The target is an ACT domain-containing protein from Gammaproteobacteria.

Target sequence: MNKALISVLGTDQPGIMAAVATVITEHGGNIENLSQTLLQSVFGALLMVSMPEDKQCEELHEALQQVGQKMRLSIHVDPWDEQLTPWQENTPEVQPYILTVIGPDRRGLVAEVSTHLARHGVNITNIQAIFKGGKNPMDNLMVFEVDVPRSTVMQDLRDALDEVGQRLDIEIDTQHRKIFESVSNISN

Starting minibinder sequence: SEEEEEEDREEEAYLLRELKRLLRKLKYYIRKLKRKKRREARGEDDDDDDDDLSIAEIQQIINYLIRKIIILKALLKLVRRRMARRRKQQ

All structures and binding effects described here are computed predictions, not laboratory measurements.

## Trial 1

Q: After the binder mutations K77H/R81K, does predicted binding to the target go down?

A: Yes, sharply. In the binder's second helix, K77 forms salt bridges with target E171 and D173 and rests against I102, while binder R81 also pairs with E171. The variant cannot be placed reliably on the target. Histidine is shorter than lysine and mostly neutral, so it may serve this acidic patch poorly. The starting design remains the parent sequence, the best so far and the basis for the next trial.

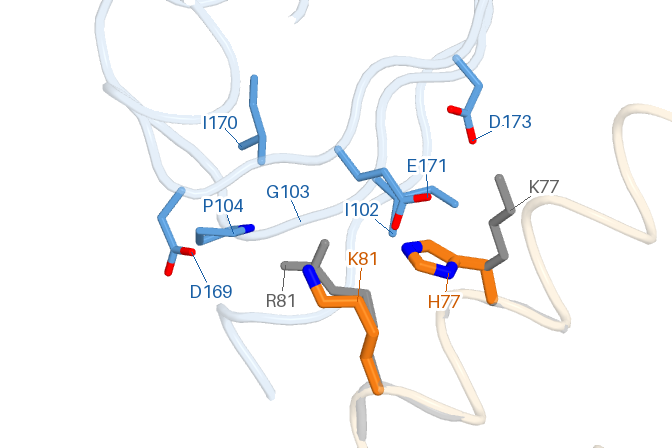
K77H/R81K is overlaid on the parent's pose, with old side chains in gray, new ones in orange and target residues, including I102, E171 and D173, in blue. Here and below, any dashes link polar atoms that lie close in one sampled model; the text counts only contacts that most of the models share.

## Trial 2

Q: Is modelled binding worse or better with Q59K/I70T/L78K?

A: Much worse. Binder I70 lies against target I98 and Q175, and binder L78 against target I102, F131, D139 and N140; binder Q59 has no consistent partner. The variant has no dependable placement, plausibly because polar and charged groups replace hydrophobic ones at the interface.

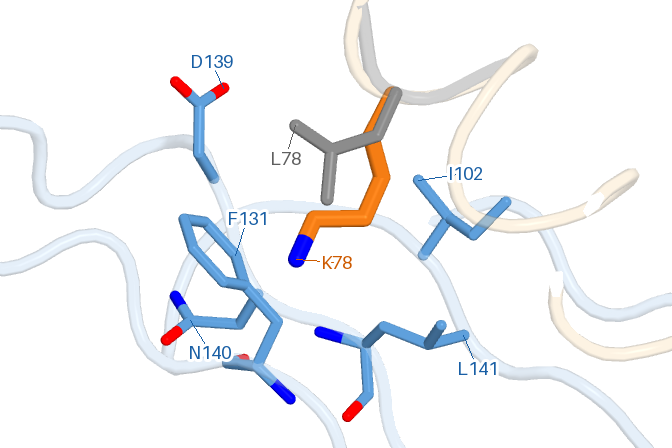
L78K is overlaid on the parent's pose beside target I102, F131 and D139.

## Trial 3

Q: Would you keep the I62L/R81W variant or drop it?

A: Drop it; predicted binding suffers badly. Binder I62 makes no regular contact in the parent, but tryptophan cannot reproduce the salt bridge from binder R81 to target E171. That makes R81W the likelier cause, although the modelled complex is too uncertain to show the new contacts.

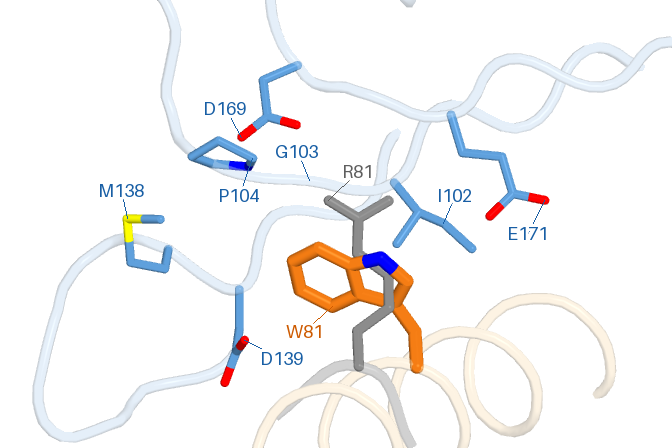
R81W is shown with target I102, D139 and E171.

## Trial 4

Q: Does R42F/L78V/R82L lower the expected binding?

A: Yes, it goes down. The smaller binder V78 keeps target I102 and D139 and adds K132, but loses F131 and N140. Binder L82 only grazes target D139, where arginine made a salt bridge, and binder position 42 stays out of contact. Binder R81 picks up a bridge to D139, apparently without making up for the losses.

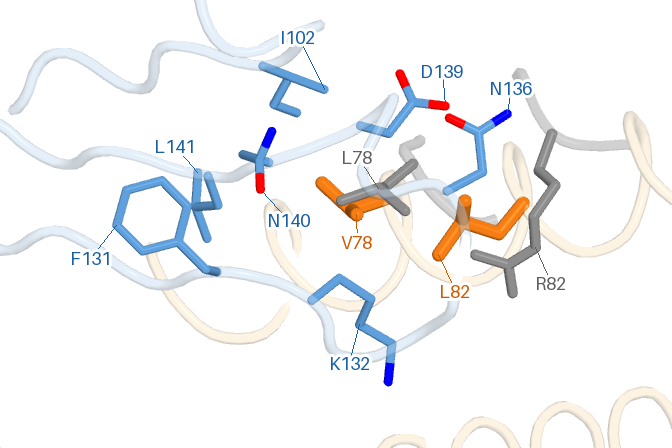
L78V/R82L is shown with target I102, F131, K132 and D139.

## Trial 5

Q: Is predicted binding worse or better with R38P/L78K?

A: Worse. Binder R38 has no lasting target contact, but proline could disrupt the first helix. L78K again puts a charge where leucine met the hydrophobic target residues I102 and F131. Either could hurt, and no trustworthy complex emerges to tell them apart.

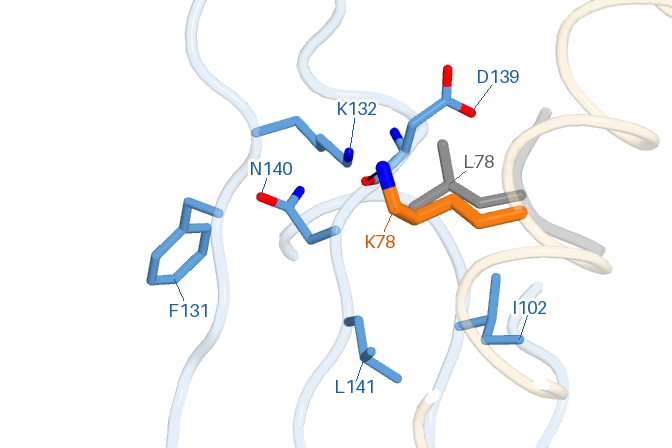
L78K appears beside target I102, F131 and D139.

## Trial 6

Q: Should R82K/R85H be kept or dropped?

A: Dropped; computed binding suffers. Both binder arginines form salt bridges with D139 in a target loop. Lysine keeps the charge with less reach and fewer hydrogen bond donors, and histidine largely gives it up. A looser hold on that loop is plausible, though the variant's position is unresolved.

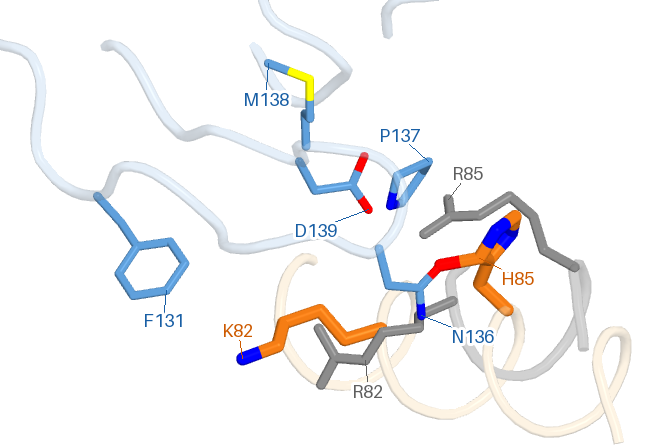
R82K/R85H is drawn with target N136, M138 and D139.

## Trial 7

Q: After R38K/I71T, is binding predicted to fall?

A: Yes, a long way. Binder R38 has no stable partner, and binder I71 only brushes target I130, L141 and V143. Threonine may be too polar for that hydrophobic patch, but such light contacts do not readily explain so large a loss, and the variant has no reliable placement.

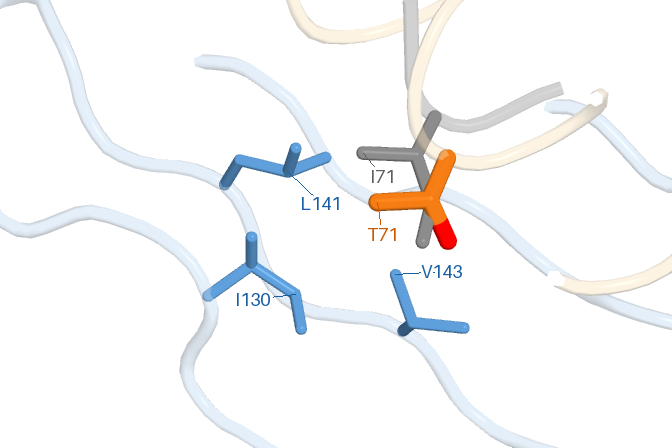
I71T is shown with target I130, L141 and V143.

## Trial 8

Q: Does I71E/R82Y make modelled binding worse or better?

A: Far worse. I71E introduces a charge near the hydrophobic target residues I130, L141 and V143, while R82Y removes the charge that paired with target D139. Both are plausible causes, and the prediction settles on no clear complex.

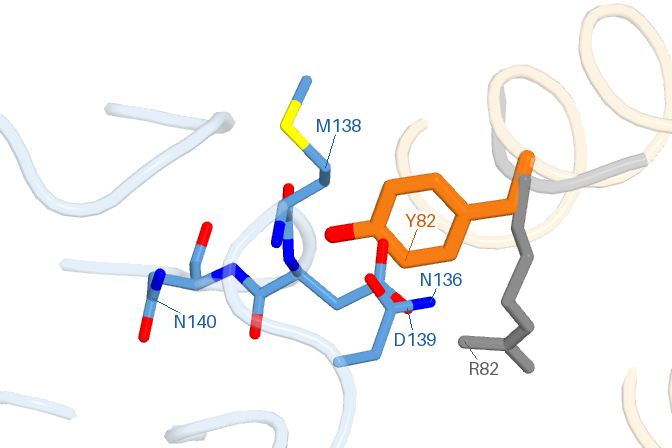
R82Y is overlaid on the parent's pose near target N136, D139 and N140.

## Trial 9

Q: Would you keep or drop I71L/R85H?

A: Drop it; expected binding suffers greatly. R85H probably gives up a salt bridge to target D139. I71L stays hydrophobic beside target I130, L141 and V143 but branches differently, so shape may matter too. The variant's own contacts are too uncertain to read.

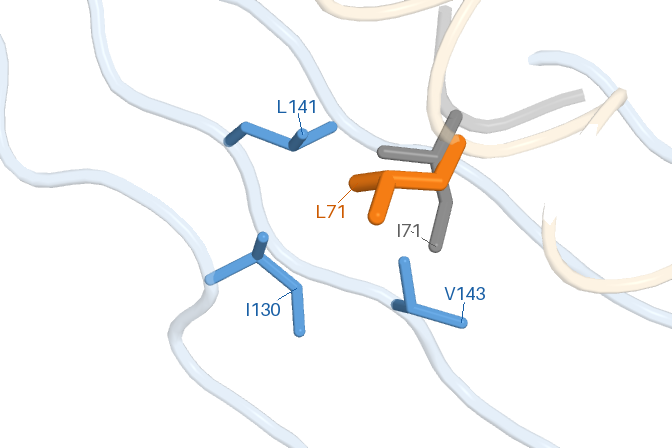
I71L is drawn beside target I130, L141 and V143.

## Trial 10

Q: Does predicted binding decline with L33R/A74L?

A: Yes, it declines. Binder A74 sits against T100, I102 and L141 on the target's strands, whereas binder L33 has no persistent contact. Leucine may be too bulky for the space alanine occupies, although there is no dependable structure to confirm it.

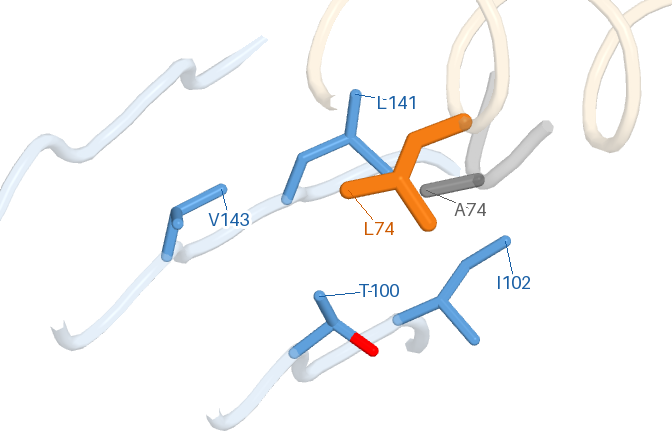
A74L is shown with target T100, I102, L141 and V143.

## Trial 11

Q: Is computed binding worse or better with I70V/I71L?

A: Much worse. Valine trims the binder side chain that meets target I98 and Q175, and leucine reshapes the one near target I130, L141 and V143. No convincing complex results. Both variants containing I71L fare very poorly, hinting at a need for isoleucine's shape, but neither isolates it.

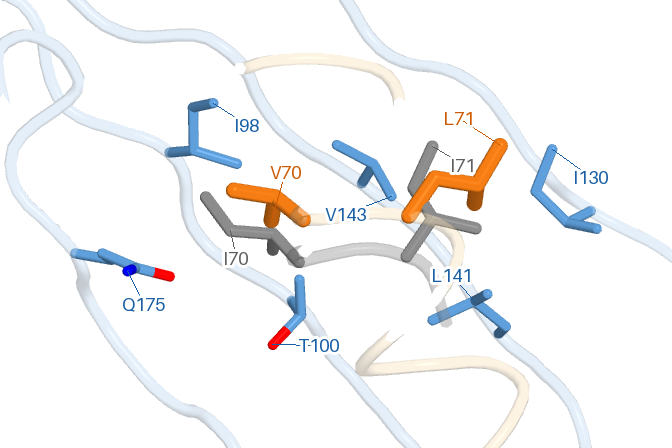
I70V/I71L appears with target I98, I130, V143 and Q175.

## Trial 12

Q: Would you keep the K20A/Q59E/I66T variant or drop it?

A: Keep it; predicted binding improves, and it becomes the parent sequence. Binder T66 settles against target F180, where I66 had no regular contact, while binder positions 20 and 59 still have no partner. Binder I30 also gains F180, and binder N63 gains a backbone hydrogen bond with target R177. Closer engagement of this stretch may explain the gain, though no single mutation can be credited.

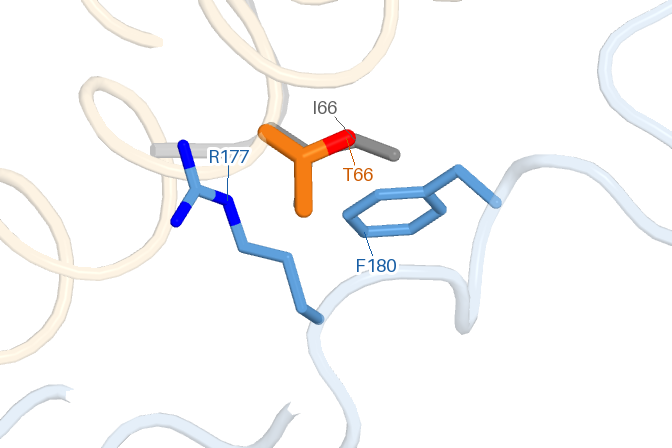
I66T is shown with target R177 and F180.

## Trial 13

Q: After L26V/N63D, does modelled binding go down?

A: No, it goes up instead, and both mutations join the parent sequence. Binder D63 lies against target R177 and forms a salt bridge with it, replacing the backbone hydrogen bond of N63. Binder T66 now meets R177 too, and binder V26 retains leucine's contact with target F180. The new charge pairing is a plausible contributor.

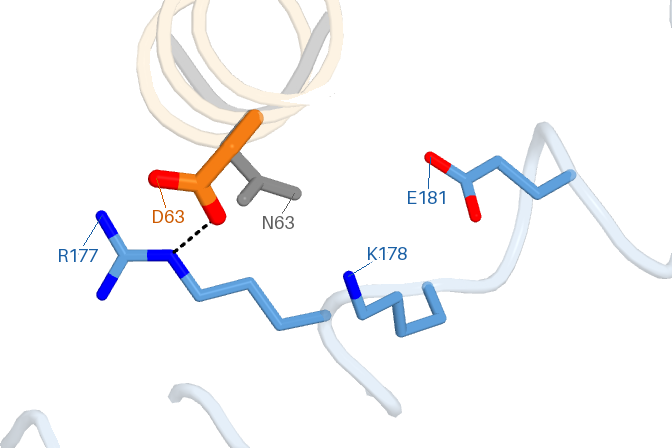
N63D is drawn with target R177, K178 and E181.

## Trial 14

Q: Is expected binding worse or better with K34R/R67L/L78I?

A: Better, so all three enter the parent sequence. Binder L67 keeps contact with target I98 and E145. It gives up arginine's salt bridge to E145 and hydrogen bond to target Q128, but also removes a positive charge beside target R177, which may relieve repulsion.

Binder I78 meets target I102 and D139, where leucine met F131, D139 and N140. Binder R34 skims target F180 and V183, where lysine had no steady partner. Meanwhile, binder D63 moves its salt bridge to target K178 and forms a backbone hydrogen bond with R177, and binder K77 loses target I102.

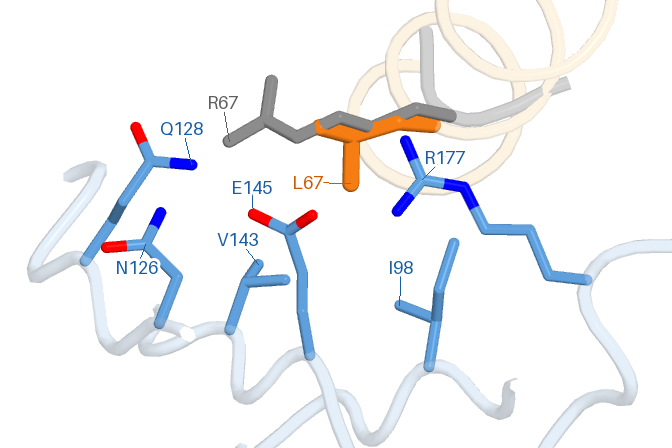
R67L is shown with target I98, Q128, E145 and R177.

## Trial 15

Q: Should I62L/L75K be kept or dropped?

A: Kept; computed binding improves, making this the parent sequence. Binder L62 rests against target E181, which isoleucine only grazed. Binder K75 lightly touches target I130 and L141, giving up leucine's fuller contact with F131 and L141, while binder I78 gains F131. The added contacts may outweigh that loss, but the explanation is uncertain.

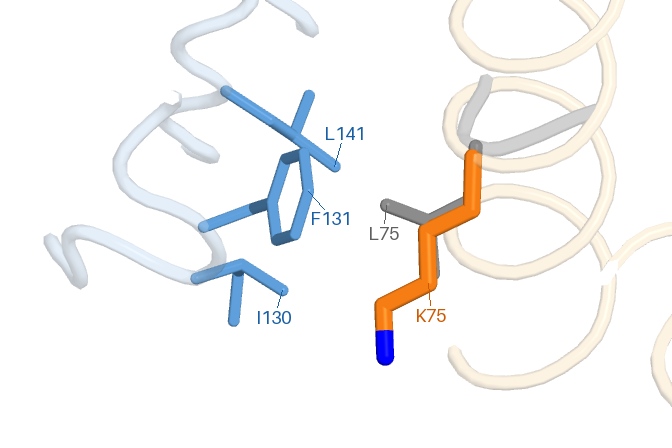
L75K appears beside target I130, F131 and L141.

## Trial 16

Q: Does I30E/I71E reduce predicted binding?

A: Yes, severely. Binder position 30 loses its contacts with target F180 and E181. Binder I71 lay against target I130 and V143, whereas E71 only skims them, Q128 and L141. Binder L62 also loses target E181. Glutamate seems a poor match for these largely hydrophobic sites, and the parent sequence stands.

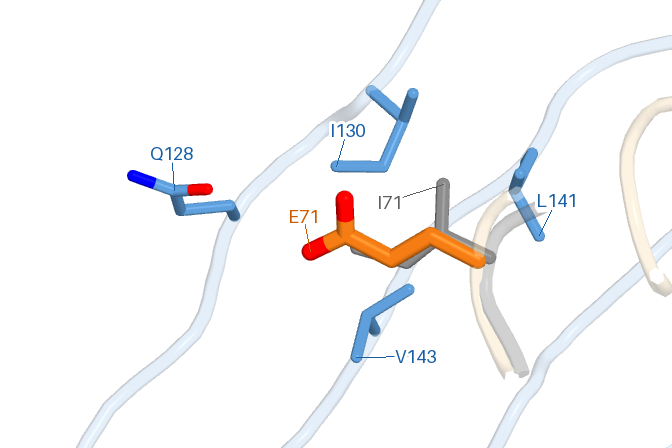
I71E is shown with target Q128, I130, L141 and V143.

## Trial 17

Q: Is modelled binding worse or better with A74L/R85Y?

A: Far worse. Binder L74 reaches target T100 and I102 as well as alanine's partner L141, but binder Y85 loses the salt bridge to target D139. Binder L23 and V26 leave target F180 as binder L62 meets it, and binder R34 pairs with target E181. The bulkier leucine may shift the binder, so its extra contacts need not mean a better fit.

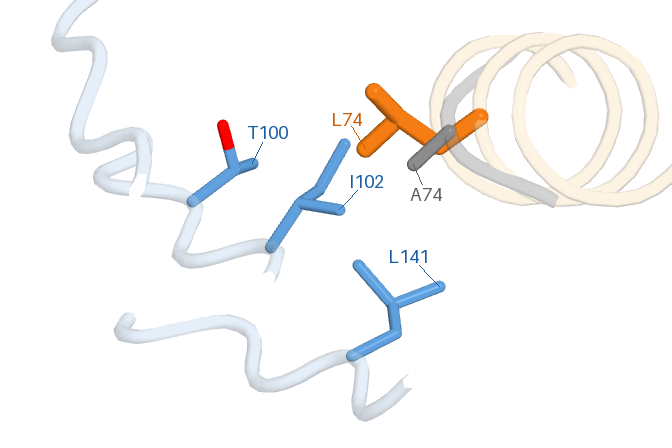
A74L is drawn with target T100, I102 and L141.

## Trial 18

Q: Would you keep T66D/R81H or drop it?

A: Drop it; predicted binding suffers heavily. Binder T66 nestles against target R177, I179 and F180, which aspartate only brushes. Binder H81 hardly reaches target E171, so that salt bridge disappears. Binder L23 and V26 also lose target F180, although binder L62 gains it. Both ends of the interface appear to loosen.

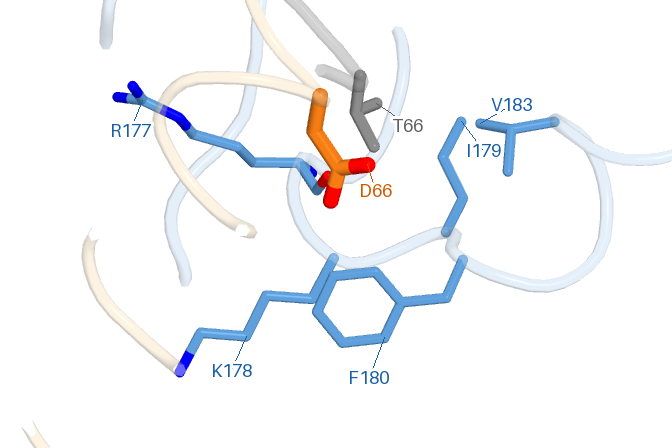
T66D is shown with target R177, K178, I179 and F180.

## The resulting design

The best design overall comes from trial 15 and is predicted to bind far better than the start, with a confidently modelled interface. It carries K20A/L26V/K34R/Q59E/I62L/N63D/I66T/R67L/L75K/L78I.

Final sequence: SEEEEEEDREEEAYLLRELARLLRKVKYYIRKLRRKKRREARGEDDDDDDDDLSIAEIEQILDYLTLKIIILKAKLKIVRRRMARRRKQQ

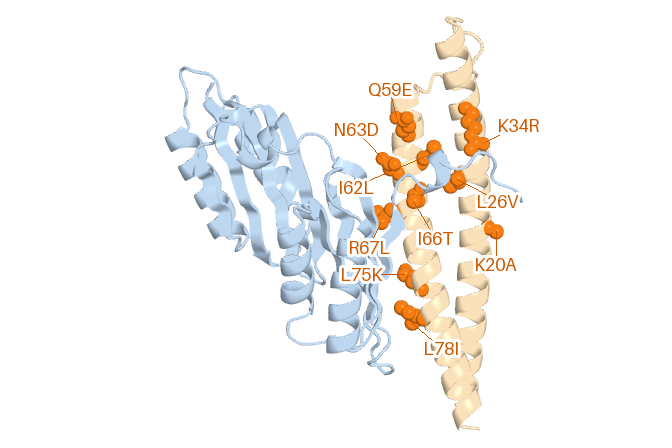
The whole final complex shows the target in pale blue, the binder in pale orange and the side chains that differ from the start as orange spheres.

## What this target wants from a binder

The predictions favor a helix with a closely fitted hydrophobic face on the target's strands. Binder L67 and I70 cover target I98, binder I71 meets target I130 and V143, a small binder A74 sits on target L141, and binder I78 reaches target I102 and F131. Beside this face they favor long, positive side chains: binder K77 and R81 for the acidic patch at target E171 and D173, and binder R82 and R85 for target D139.

At the other end, they favor surrounding target F180 with uncharged binder residues (L23, V26, I30, T66 and I69), with binder L62 against target E181 and an acidic binder D63 near target R177 and K178.

The predictions argue against charge at binder positions 30, 66, 71 and 78, bulk at 74, trimming or reshaping I70 and I71, and replacing the basic residues at 77, 81, 82 and 85. Because every trial combines mutations, these preferences for individual positions remain inferences.